The starting design is a 63-residue minibinder with two helices joined by a loop. It lies against MraZ, a transcriptional regulator from Bacillota.

Target sequence: MFKSDFSHSIDDKGRVIIPAKFRDELGEGFVITKGVKRCLWVLDAESWHTLAGKLRSISAITEEGHKLLMHFCAAAVDGETDKQGRVFLPPTLREYANLSKEAVICGMDNRLEIWSKEAYEEQLKASDDLTPLIGNPSIAEIVTF

Starting binder: MTVEEEIKRLERWIEILEEFIDLFEERLKEDPNPPKEFIEAYEKAKRRLAKARKQLAEAKKKQ

Modelled complex:
């Protein structure tokens, strides 16, 4: 495990600590919403603006467009940290990500992700085997020598 | 958190909500029969924006 992932307890009020390193990067005013997989995304305003622009470029009249707007926008909550650096995760978001007593918080290029420990470990196991990716010509070129 | 930090947070949250609402409104203009759930989410977002604007106004009074 690299230093960029952190395991923390979720308290009985549904709060989890955001590591200070990541709080510094997020700054003031961030949002927590559903991820694509069963995790949560934590986005600062700039990353949210980028996502919103991509959502706008998708045809708004398709069923897929409705689902994406509902998925990312309707579930979004204001990320407010308390004095100890904790954020509240509403029950809806905790249920989506299957969060109970522990969470893994990891840094991505333009977001944080919050995972259940079990789901995070499954993601790590899936990434350890590159065999399913060999069908991708770009990947096959990298690993063939 | 200082009053200045609270104001900055609320201003950014309002920007996010306004963008959210703009996306929903664009879709409502083009879809004559939006799903009920979509309308409910839109109305909720408008209530959240109104709440955030009230909180911002209250925070500015403390400056």
């Amino acid at each position: 495990m690299f230093k960029s992932d952190f395991s923390h307890s979720i308290d009985d009020k549904g709060r989890v600590i955001i590591p200070a390193k990541f709080r510094d990067e997020l700054g003031e005013g961030f949002v927590i919403t559903k991820g694509v997989k069963r995790c949560l995304w934590v986005l600062d305003a700039e990353s949210w603006h980028t996502l919103a622009g991509k959502l706008r470029s998708i045809s708004a009249i398709t069923e897929e467009g409705h689902k994406l707007l509902m998925h990312f926008c309707a579930a979004a909550v204001d990320g407010e940290t308390d004095k100890q650096g904790r954020v509240f995760l509403p029950p809806t978001l905790r249920e989506y990500a299957n969060l109970s007593k522990e969470a893994v918080i990891c840094g991505m290029d333009n977001r944080l992700e919050i995972w259940s420990k079990e789901a995070y470990e499954e993601q790590l196991k899936a990434s350890d085997d590159l065999t399913p990716l060999i069908g991708n010509p770009s990947i096959a070129e990298i690993v063939t020598f | 958190m200082t009053v200045e930090e609270e104001i900055k947070r609320l201003e950014r949250w309002i920007e996010i909500l306004e963008e959210f609402i703009d996306l929903f409104e664009e879709r409502l203009k083009e879809d004559p029969n939006p799903p009920k759930e979509f309308i409910e989410a839109y109305e909720k977002a408008k209530r959240r924006l109104a709440k955030a604007r009230k909180q911002l106004a209250e925070a500015k009074k403390k400056q």

Helix 1 makes most of the contacts, running from the target's E28, D78 and E80, past V31 and C73, to the loop around I61. Helix 2 adds contacts around the target's M70. All structures here are computed, as is every judgment of whether binding rises, falls or holds, so nothing is measured. Each round makes substitutions in the baseline, the best binder so far.

## Round 1: F20L

The F20L variant is predicted to bind better. Midway along helix 1, phenylalanine touches only the target's C73, whereas leucine also reaches W48, and binder F24 gains contact with target L69. An aliphatic chain may fit this hydrophobic patch better than a rigid ring. L20 enters the baseline.

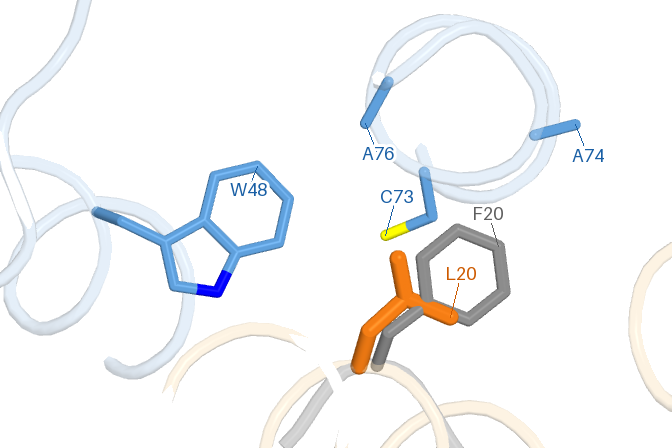
F20L beside target W48, C73, A74 and A76, with the old side chain gray, the new one orange and target residues blue. Here and below, any dashes link polar atoms that lie close in one sampled model; some don't hold up in repeat predictions, and the text doesn't count them.

## Round 2: R12H

Predicted binding falls after R12H. Histidine keeps arginine's contacts with target G29 and A45 and adds a hydrogen bond to the E28 backbone, but binder F24 and E26 lose packing farther along helix 1. Arginine's flexibility or charge may matter beside this acidic loop residue, and R12 stays.

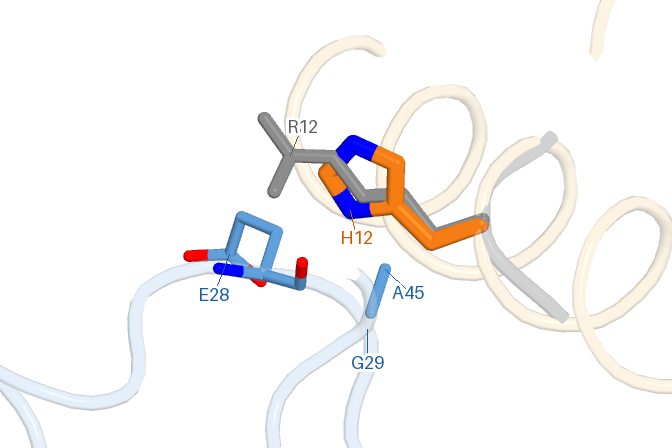
R12H with target E28, G29 and A45.

## Round 3: E26Y and E30M

With E26Y and E30M, expected affinity is maintained. Tyrosine gives up glutamate's salt bridge and only grazes target R56, while methionine still rests against target I61. Either the bridge contributes little or something compensates for it. Neither substitution is kept.

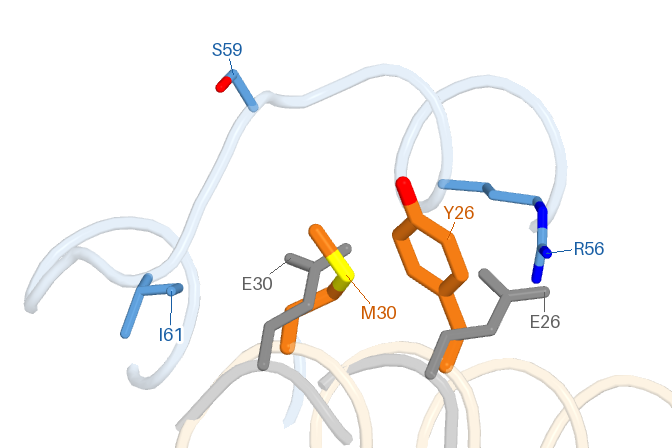
E26Y and E30M with target R56, S59 and I61.

## Round 4: E15R and A41I

Carrying E15R and A41I, the binder is modelled to bind more loosely. Position 15 skims target A45 before and after, and helix 2's I41 meets target M70 and A74 just as alanine does. Isoleucine may crowd that spot, but the two effects cannot be separated. Both are dropped.

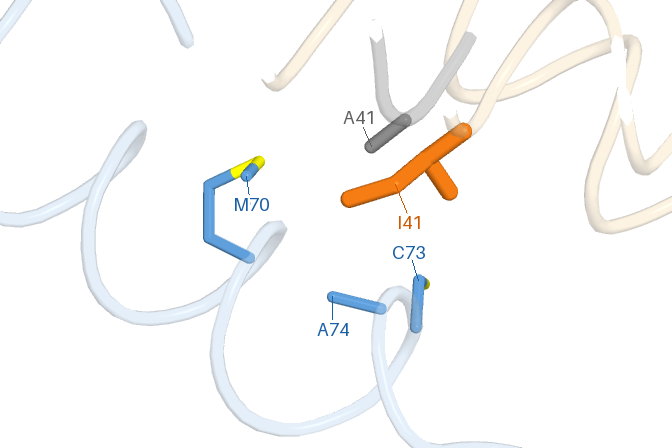
A41I with target M70, C73 and A74.

## Round 5: R12Y

Following R12Y, predicted binding is sharply reduced. Arginine lies against target G29 and A45, but the tyrosine variant cannot be placed reliably, so its contacts are unknown. Together with histidine, this suggests that rings suit the site poorly. R12 remains.

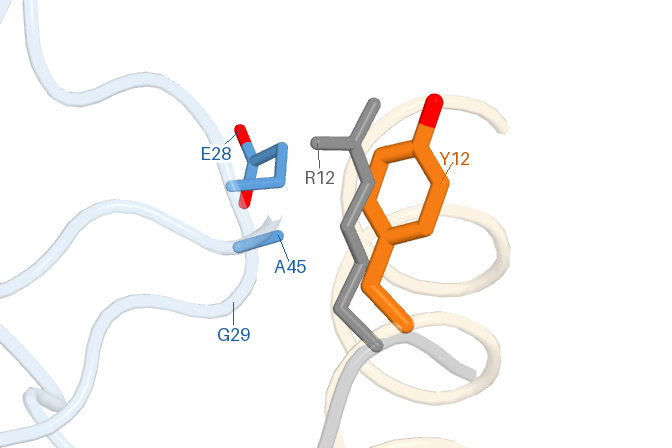
R12Y with target E28, G29 and A45.

## Round 6: E19D and E30Q

The variant with E19D and E30Q improves in predicted binding. The shorter aspartate preserves contact with target W48, H49 and A52, including the H49 hydrogen bond, and neutral glutamine still touches target I61. Binder I16 gains a backbone hydrogen bond with target W48, though that also appears in round 3 without benefit. Neither substitution can be credited alone, and both carry forward.

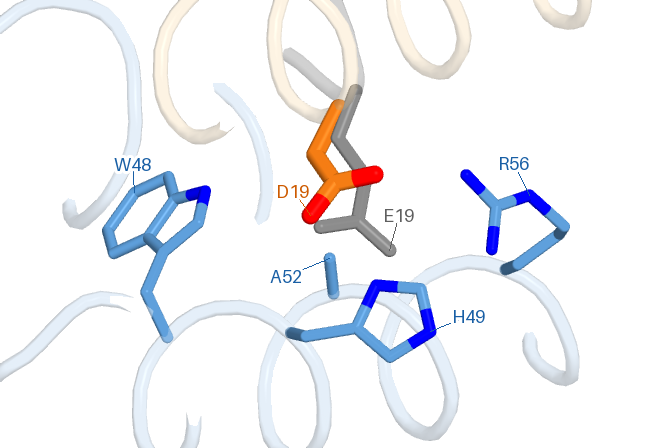
E19D with target W48, H49, A52 and R56.

## Round 7: R27N

Computed binding drops steeply after R27N. Near the end of helix 1, asparagine keeps the hydrogen bond to the target's A60 backbone but trades packing on A60 for L69. Binder I16 and D19 also lose contacts, suggesting that so short a side chain shifts the whole helix. R27 is retained.

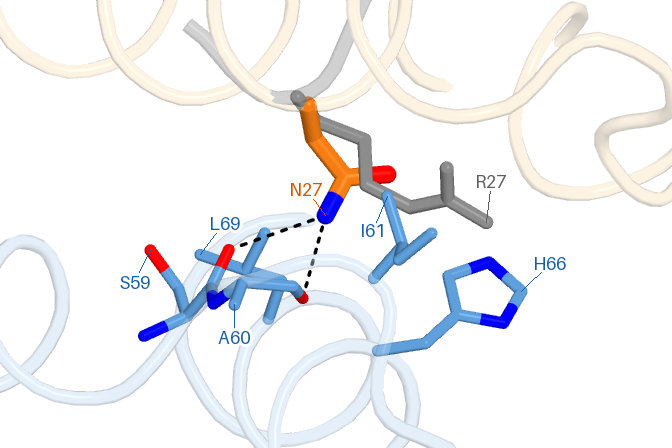
R27N with target S59, A60, I61, H66 and L69.

## Round 8: E15L

With E15L, predicted affinity improves. Glutamate only brushes target A45 and leucine has no consistent partner, so contacts do not explain the gain. Leucine's strong preference for helices might contribute. L15 joins the baseline.

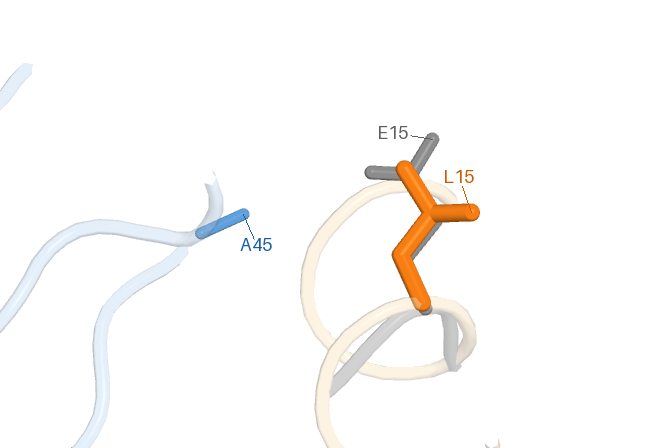
E15L near target A45.

## Round 9: E5D and I16T

With E5D and I16T, the binder is expected to bind far more loosely. Aspartate leaves a negative charge near target E28, as before. Threonine keeps target V31 and W48 but loses F30, A45 and the backbone hydrogen bond, while binder D19 loses packing too. A smaller, polar residue in this hydrophobic patch is the likelier cause, though it is not tested alone. Both are discarded.

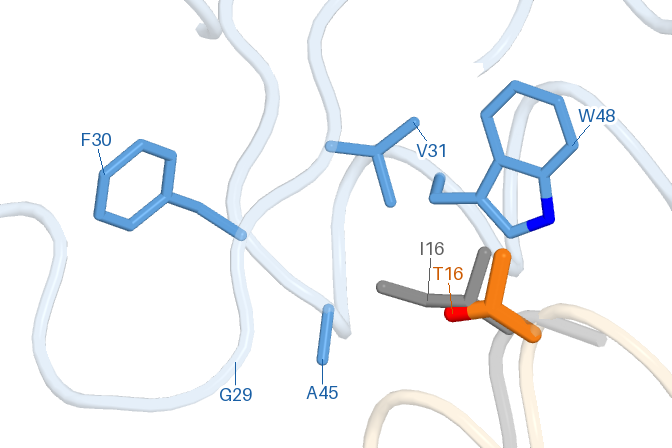
I16T with target G29, F30, V31, A45 and W48.

## Round 10: L20M and Q55E

Following L20M and Q55E, modelled binding is enhanced. Methionine meets the same target residues as leucine, W48 and C73, and may mould to them more closely. Position 55, on helix 2, makes no lasting target contact either way. The pair enters the baseline with the credit unresolved.

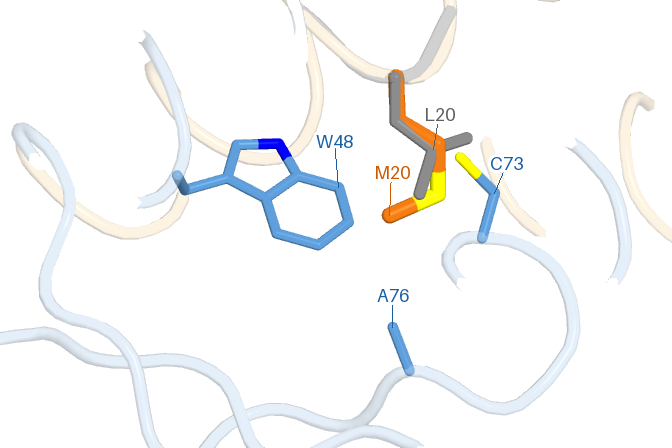
L20M with target W48, C73 and A76.

## Round 11: M20F

The M20F variant is heavily impaired in predicted binding. Phenylalanine still touches target W48 and C73, but binder Q30 loses target I61. As in round 1, the ring fares worse than a non-aromatic chain, perhaps because it keeps the helix from settling. M20 stays.

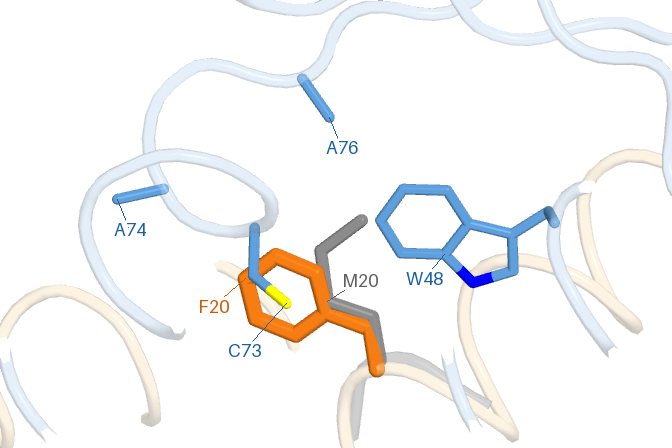
M20F with target W48, C73, A74 and A76.

## Round 12: E11Q

Predicted binding is about the same after E11Q. Neither residue at this helix 1 position engages the target consistently, so its charge seems unimportant. Helix 2 gains contacts with target H66 and M70 to no evident benefit, and the baseline stands.

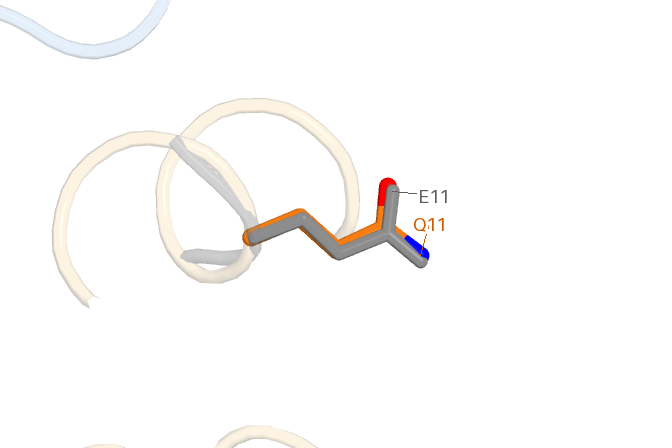
E11Q, with no target residue close enough to draw.

## Round 13: K54R

With K54R, expected affinity holds steady. One positive side chain replaces another on helix 2, and neither has a regular partner on the target. K54 remains.

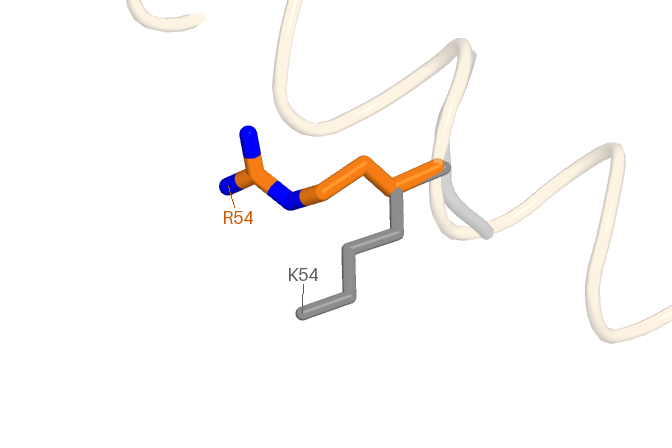
K54R, with no target residue near enough to show.

## Round 14: R9H

With R9H, the binder is computed to bind much as the baseline does. Arginine's salt bridges to target D78 and E80 give way to hydrogen bonds with D78 and the E28 backbone, plus packing on E28 and E80. These may offset the lost charge pairing. R9 is kept.

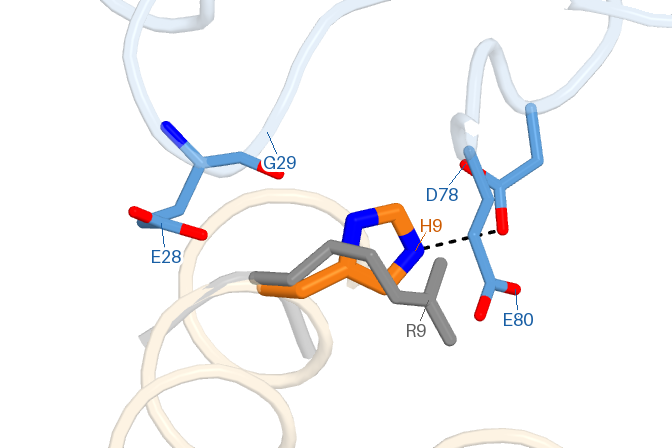
R9H with target E28, G29, D78 and E80.

## Round 15: L23M

Following L23M, predicted binding is reduced. Both side chains touch target A52, L55, R56 and L69, and new salt bridges from binder D19 and D22 to R56 do not rescue the variant. Leucine's branched shape may fill this site better, so methionine's success at position 20 is no general rule. L23 stays.

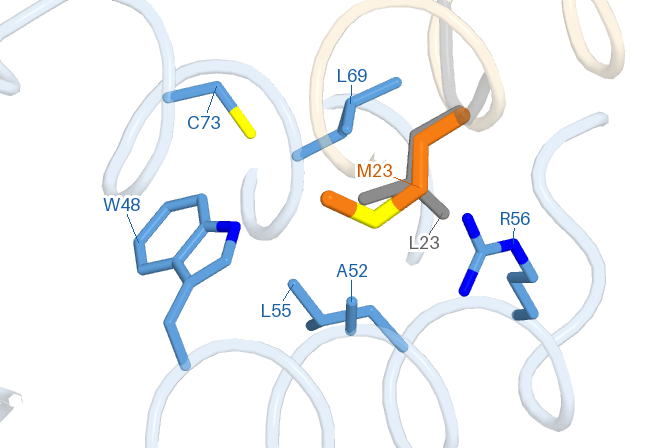
L23M with target W48, A52, L55, R56, L69 and C73.

## Round 16: R27Q

The R27Q variant is essentially unchanged in predicted binding. Glutamine gives up target A60 and I61 for G65 and H66 while keeping L69, and binder D31 gains a hydrogen bond to H66. Since asparagine keeps the A60 hydrogen bond yet fares poorly, reach seems to matter more than that bond or a positive charge. R27 remains.

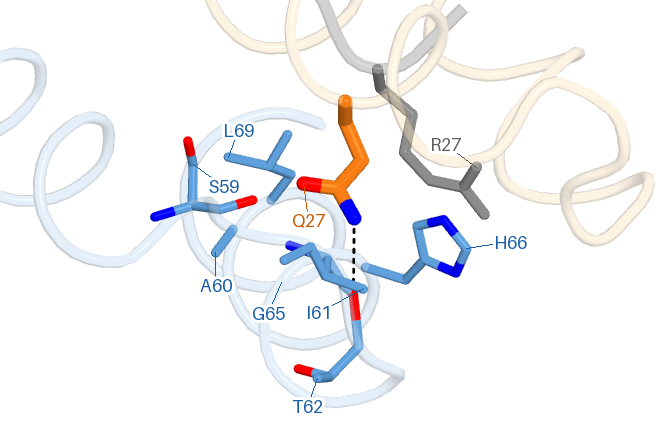
R27Q with target S59, A60, I61, T62, G65, H66 and L69.

## What MraZ wants from a binder

The best design is the baseline from round 10, carrying E15L, E19D, F20M, E30Q and Q55E. It is predicted to bind far better than the start, with a confidently modelled interface.

Final binder: MTVEEEIKRLERWILILEDMIDLFEERLKQDPNPPKEFIEAYEKAKRRLAKARKELAEAKKKQ

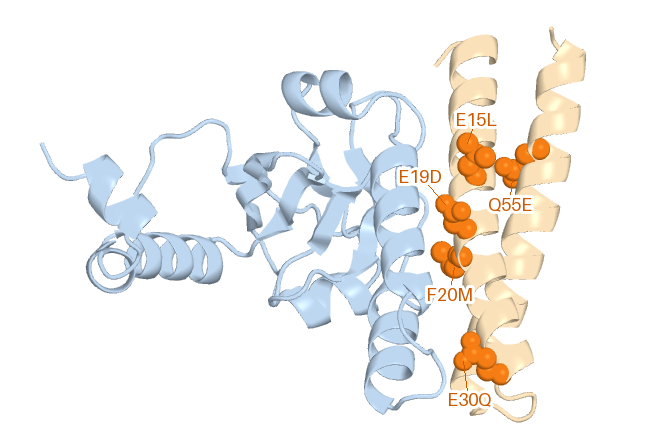
The final complex, with the target pale blue, the binder pale orange and side chains that differ from the start as orange spheres.

The predictions favor a hydrophobic stripe along helix 1: isoleucine at 16 against target F30, V31, A45 and W48, methionine or leucine at 20 against W48 and C73, and leucine at 23 between A52 and L69. Binder W13, F24 and F38 extend this surface, and R48 bonds to the target's A76 backbone, but none of these is varied.

Around the stripe, the predictions favor arginine at 12, arginine or glutamine at 27, and arginine or histidine at 9, facing the target's acidic D78 and E80. Leucine at 15 helps without direct contact, while D19 with Q30, and E55 with M20, are supported only as pairs.

They argue against rings at 12 and 20, methionine at 23 and short asparagine at 27. Threonine at 16 and isoleucine at 41 are also suspect, though each appears only alongside a second substitution.